Target, a bacterial nucleoside 2-deoxyribosyltransferase: MKLYLGGPMFDLPNVRYNLALAAKIRALGYDVYCPNENASINDKSRTDITGERIYQADIDELMTANIFLCQLSEDSGTAWEAGYMDCLARHVDPARYLGVIGLATDIRLSTLPDPAKADVDNQSWALNAFVVGGIKTSLGLYTSEEALLDRLAGLLRGAGHPY

Starting design, a 76-residue minibinder: SKYLKVYQKHKKMLEANLRDYKDHLEYLKEELRENPELAEEITEAIIETREAIRQFEKNIRKASKEVEKYEKEEAQ

The two are predicted to dock like this:
């Protein structure tokens, strides 16, 4: 089973976090695409890297994955990828594409919610409520690595091993 | 109470995040020891991770006060 590790980590520092998270997910038995590891789109010496090439490279990798991990952020590119996978999973090939799973570890989640207002969870989040609703109704939105890894382990057991 | 359940859930989420950040801090310390040539990058990551831990601890204290408040009100 292949997972696309999406999104930048604004609230946990640097590329070392994404590599560590990818290693934990691989330890469960996943094949992980981590964009930080892709030399073909990160080589700054190339002069032929356009938005069209980046888009196609990212979509090609996304279409080879079964799951998109959406790390909660304001990044429009991450939200686009989440929506793309959501459509693949709901309407194109549900047997191949499982959906979008979310991880929210943003420090802004630490603020106290107001129980008198609607949508208590989203009061602390930086992400658009529509995107949150999509993730919650896909594979779920998790607020710790422990909960995320438990869910991912469960998805492997549920899918069996056609590989 | 609805309010108690909300603050209990929020506190549990913060505690889980704090564990994740503390685990990541220990990972970064090991990376610093194993990769001294990357010391500047890894030290900056450590500083930012410690700042996040401090903020989660502060907000856990705030959430704990709300839980305590509503536990007392339900005990009356």

The site spanned the target's helical residues from L12 to K24, a helix-and-loop stretch from T105 to A116, and T143 through E146. The binder lay against it with helices 1 and 2. All structures and outcomes here came from computation, and no affinity was measured.

The first mutant combined E57→K and E73→K, at helix 2 glutamates that had no steady contact with the target. The sequence containing them was predicted to bind about as tightly as the starting design, which remained the running best. Neither lysine engaged the target, which probably explained why reversing the charges mattered so little.

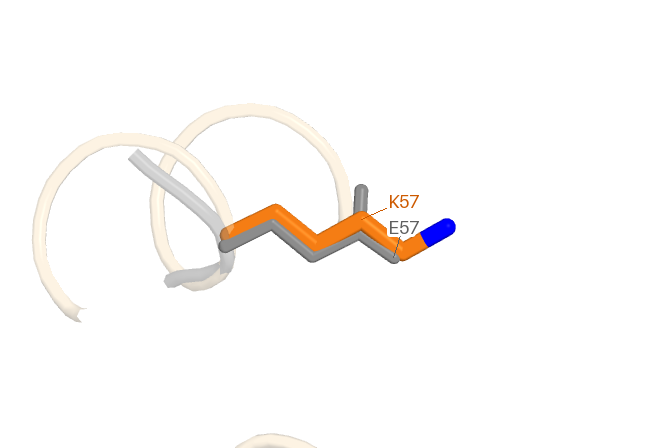
E57→K, with the old side chain in gray and the new in orange; target residues, blue in these close-ups, are too distant to appear here. These views use one predicted model apiece and draw its polar contacts as dashes; a bond that most other predictions lack is treated as absent in the text.

F56→L and K62→E changed helix 2, where F56 lay against target I107 and S110, and K62 against target L112. Against the running best, the pair likely tied on binding and was not kept. L56 held only I107 and E62 let go of L112, but binder E66 picked up L112 and binder Y7 reached target P113, perhaps compensating.

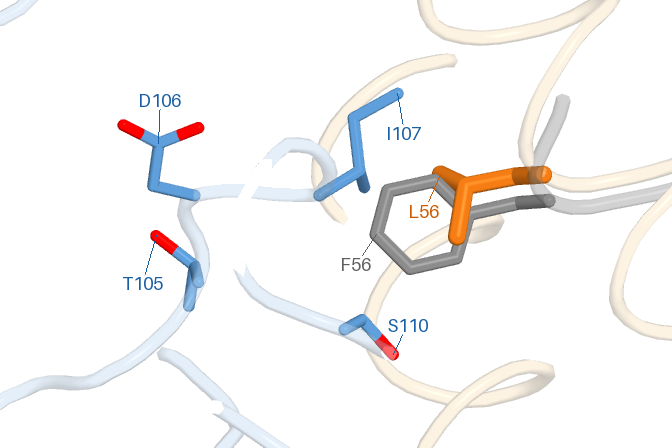
F56→L beside target T105, D106, I107 and S110.

Next came H10→E and E48→Y. In helix 1, H10 hydrogen-bonded to the backbone of target S110 and T111 and rested on L112 and P113, while E48 in helix 2 touched target P13. Predicted binding was diminished, and the mutant had no reliable pose. One possible cause was that glutamate, unlike histidine, cannot ordinarily donate a hydrogen bond to a backbone carbonyl.

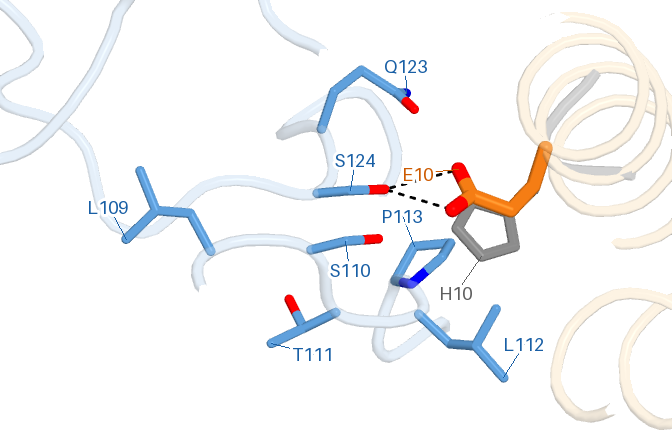
H10→E among target S110, T111, L112 and P113.

A45→F and A63→W enlarged two helix 2 alanines, the first sitting against target P13 and the second grazing target L112. In this variant, the modelled interaction was weakened, and the binder could not be placed with confidence. Either ring may have been too bulky for the space.

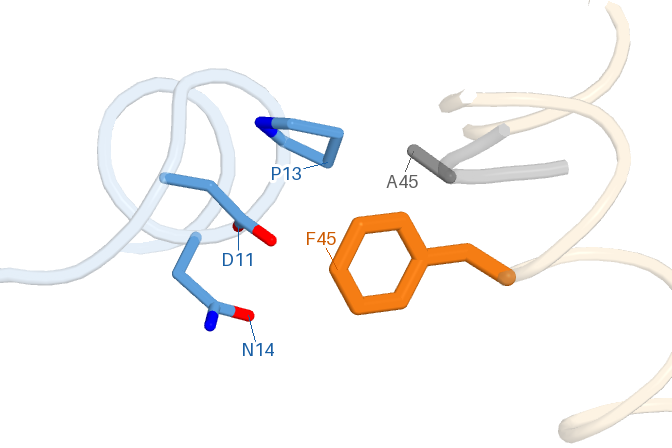
A45→F near target D11, P13 and N14.

Y7→R replaced a helix 1 ring lying on target L112 and P115, and E41→V a helix 2 glutamate that just brushed target R16. The sequence containing both was predicted to bind more loosely, with no dependable pose. Arginine may have suited the nonpolar leucine and proline poorly, though losing an acid near R16 could also have contributed.

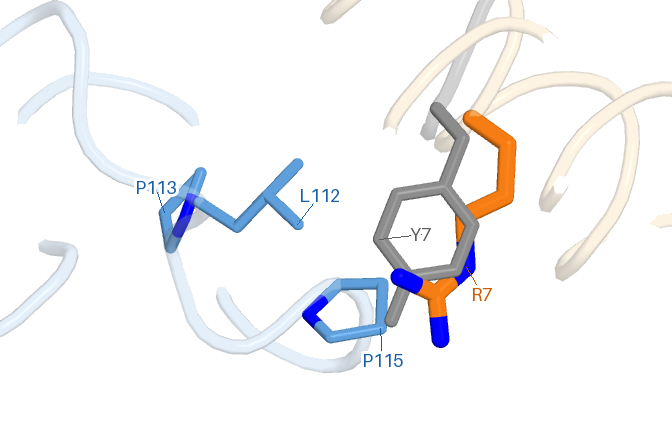
Y7→R beside target L112, P113 and P115.

Y21→F came with E66→K. Y21 in helix 1 hydrogen-bonded to the backbone of target T105, and E66 in helix 2 skimmed target L112. The pair likely tied with the running best on binding and was set aside. Lacking the hydroxyl, F21 hardly met T105, while K66 settled against L112. The hydrogen bond was either dispensable or offset by that packing.

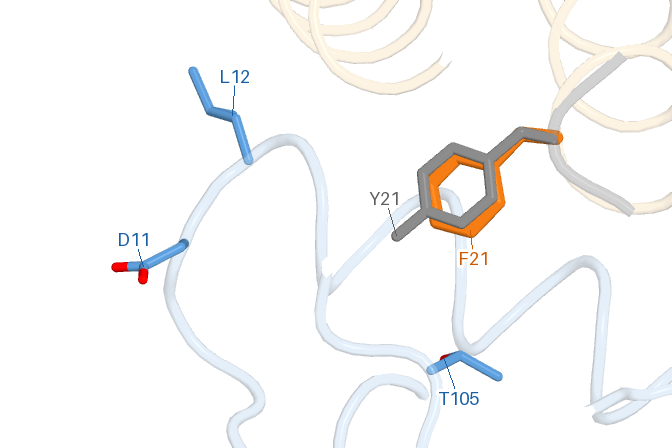
Y21→F near target D11, L12 and T105.

H10→N and D20→L were examined next. H10 held the target's S110–P113 stretch, and D20, also in helix 1, hydrogen-bonded to the backbone of target E145 while sitting near its negative side chain. Computed binding was diminished, and no trustworthy pose emerged. Asparagine can donate hydrogen bonds, so the histidine's ring or reach may have mattered too, although D20→L could not be cleared of blame.

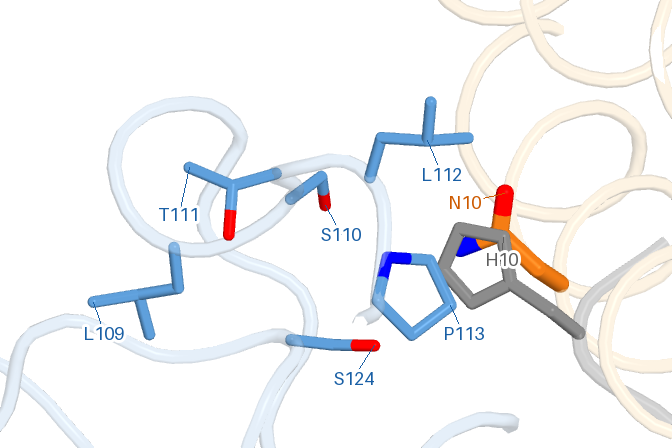
H10→N among target S110, T111, L112 and P113.

L38→E altered a binder loop residue that grazed target R16, and E48→Y again replaced the glutamate on target P13. In this variant, the predicted interaction was strengthened, and it became the running best. E38 formed a salt bridge with R16, binder I42 also packed against that arginine, and Y48 made no steady contact. The new charge pair was the likelier source of the gain. Tolerance of Y48 here also pointed to H10→E as the earlier problem.

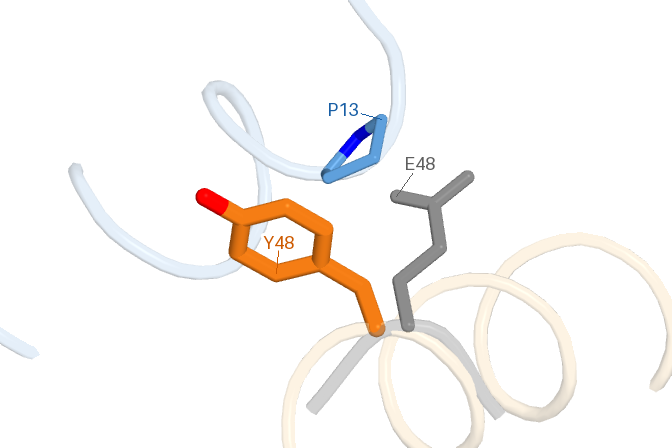
E48→Y beside target P13.

A52→T and F56→Y followed in helix 2, where A52 brushed target I107 and F56 now rested only on target S110. The sequence containing them was predicted to bind more tightly, and both were carried forward. Y56 covered I107 and S110, while T52 lightly touched target D11 and I107. Binder H10 shifted its packing from target L112 to S110, binder E66 took up L112, and binder Y21 lost its bond to target T105. Hydroxyl-bearing side chains may have fitted this partly polar patch better, but their contributions were not separated.

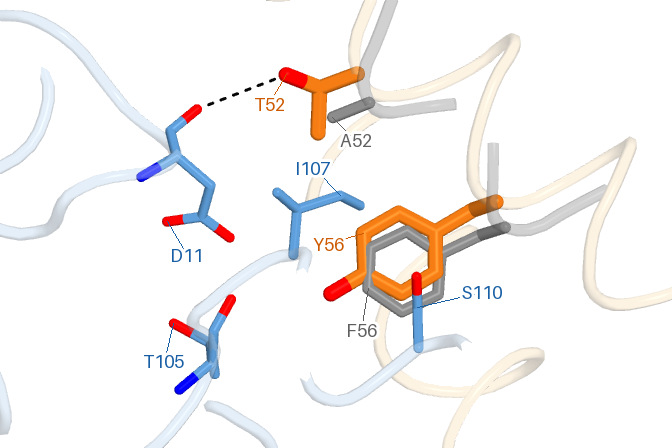
F56→Y and A52→T with target D11, T105, I107 and S110.

A16→S changed a helix 1 alanine at the edge of target S144 and E146, and Q55→L a helix 2 glutamine lying on target I107. Against the running best, the pair likely lost on binding. Both new residues kept the old contacts, but binder D20 lost a hydrogen bond to the target E146 backbone and binder H24 left target Y17. Helix 1 may have shifted, though the contacts did not show why.

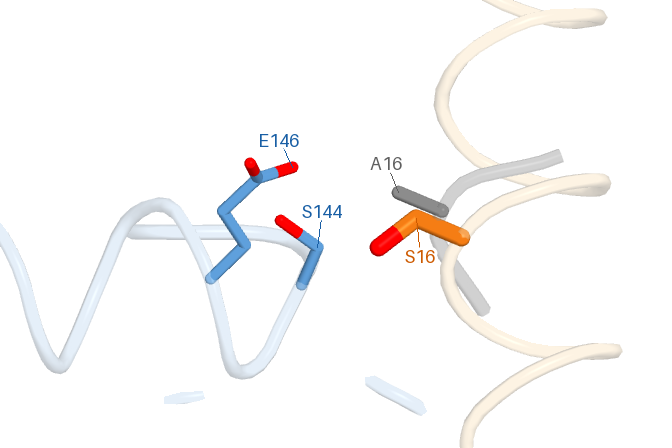
A16→S beside target S144 and E146.

Next were D20→S and Y27→W in helix 1. D20 hydrogen-bonded to the backbone of target E145 and E146, close to the E145 carboxylate, and Y27 lay on target A20. Predicted binding was enhanced, making this the running best. S20 gave up the hydrogen bonds but still packed against E145, W27 spread over target L19 and A20, and binder Y21 met target Y17. Relief of charge repulsion and broader nonpolar contact were both plausible causes.

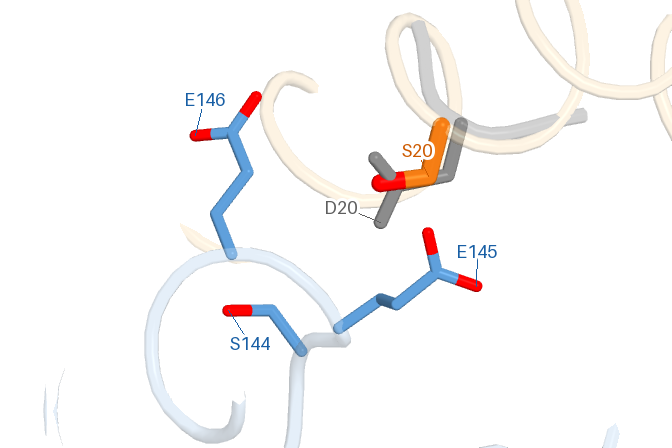
D20→S beside target S144, E145 and E146.

L28→W enlarged a helix 1 residue resting on target R16, and E44→S shortened a helix 2 residue skimming target L12. In this variant, the modelled interaction was weakened. W28 reached target L19 as well as R16, S44 still skimmed L12, and binder N17 and H24 gained hydrogen bonds to target E145. However, binder E31 and E38 lost their salt bridges to R16, and binder E41 left L12. The indole may have crowded the arginine away from its partners.

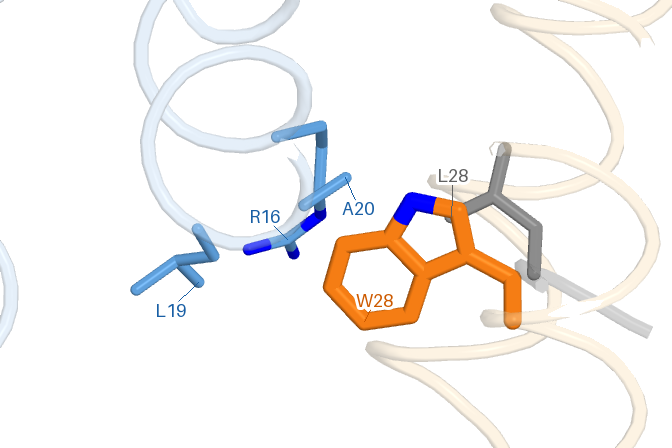
L28→W among target R16, L19 and A20.

A16→L and N17→R changed neighbors in helix 1. A16 grazed target S144 and E146, while N17 hydrogen-bonded to the target T143 backbone and touched S144. The sequence containing them was predicted to bind far more loosely. L16 packed on S144, and R17 touched target T105, T143 and S144, trading the T143 bond for backbone bonds to T105 and D106. Binder Y21 lost target Y17. Despite the added contacts, the larger side chains probably disturbed a close fit.

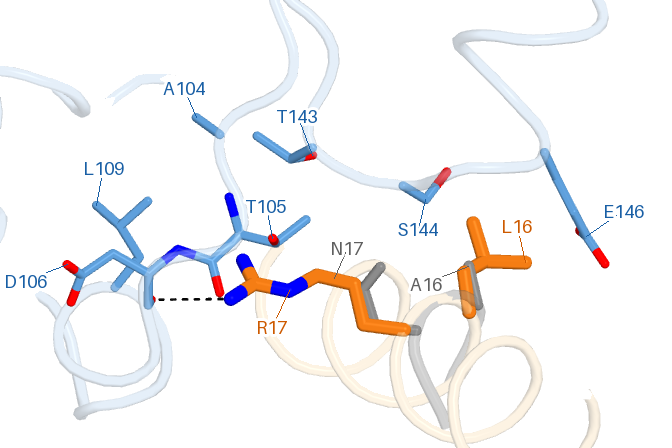
N17→R and A16→L with target T105, D106, T143, S144 and E146.

R19→F and L28→F came next in helix 1, where R19 formed a salt bridge with target E146 and L28 lay on target R16. The pair likely lost to the running best on binding. F19 found no steady partner, F28 stayed on R16, and binder H24 gained contacts with target A20 and E145. The missing salt bridge was a plausible cause, though a ring at 28 may also have fitted poorly.

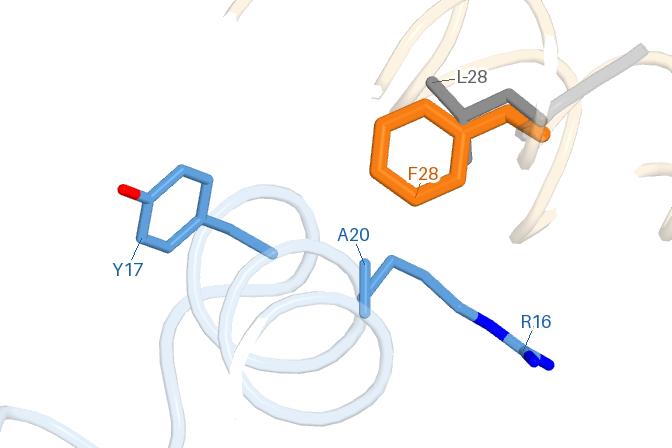
L28→F near target R16, Y17 and A20.

E31→D shortened the helix 1 acid paired with target R16, and E44→T replaced the glutamate brushing target L12. Computed binding was essentially unaffected, and the running best stood. D31 kept the salt bridge and T44 packed against L12, suggesting that charge mattered more than length at 31.

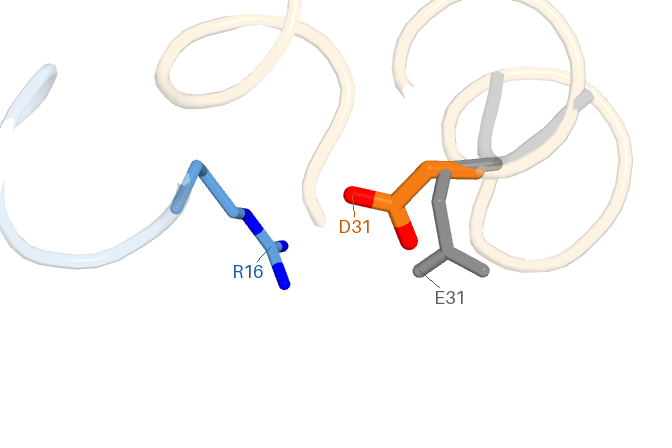
E31→D beside target R16.

W27→F replaced the indole covering target L19 and A20, and K62→E the lysine on target L112. In this variant, the predicted interaction was weakened. F27 reached only A20, and E62 scarcely met L112. Since K62→E had earlier appeared in a tie, the smaller ring was the likelier cause.

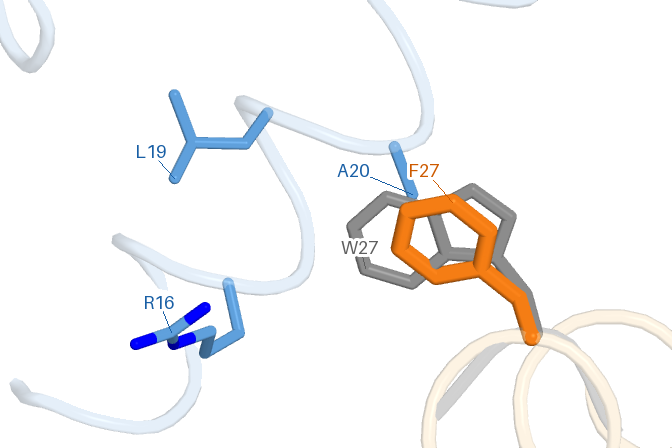
W27→F among target R16, L19 and A20.

The best design overall carried D20→S, Y27→W, L38→E, E48→Y, A52→T and F56→Y. It was predicted to bind far better than the start, with a confidently modelled interface in which binder Y48 rested on target P13 and binder E41 also paired with target R16.

Final design: SKYLKVYQKHKKMLEANLRSYKDHLEWLKEELRENPEEAEEITEAIIYTRETIRQYEKNIRKASKEVEKYEKEEAQ

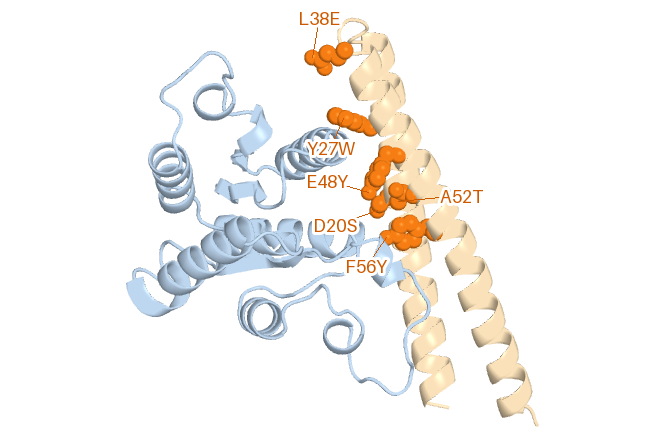
The final complex, with the target in pale blue, the binder in pale orange and the substituted side chains as orange spheres.

For this target, the predictions favored acids at binder positions 31, 38 and 41 around target R16, with leucine at 28. They favored tryptophan at 27 over target L19 and A20, a small neutral residue at 20 beside target E145, and arginine at 19 for target E146. Along the target's I107–P115 stretch, the preferred binder residues were histidine at 10 for backbone hydrogen bonds, tyrosine at 7 for nonpolar packing, and tyrosine at 56 with threonine at 52. Binder A16 and N17 suited target T143 and S144. Because substitutions came in pairs, these preferences remained inferences. The predictions argued against replacing binder H10 or Y7, adding bulk at 16, 17, 28, 45 or 63, and giving up salt bridges for extra packing.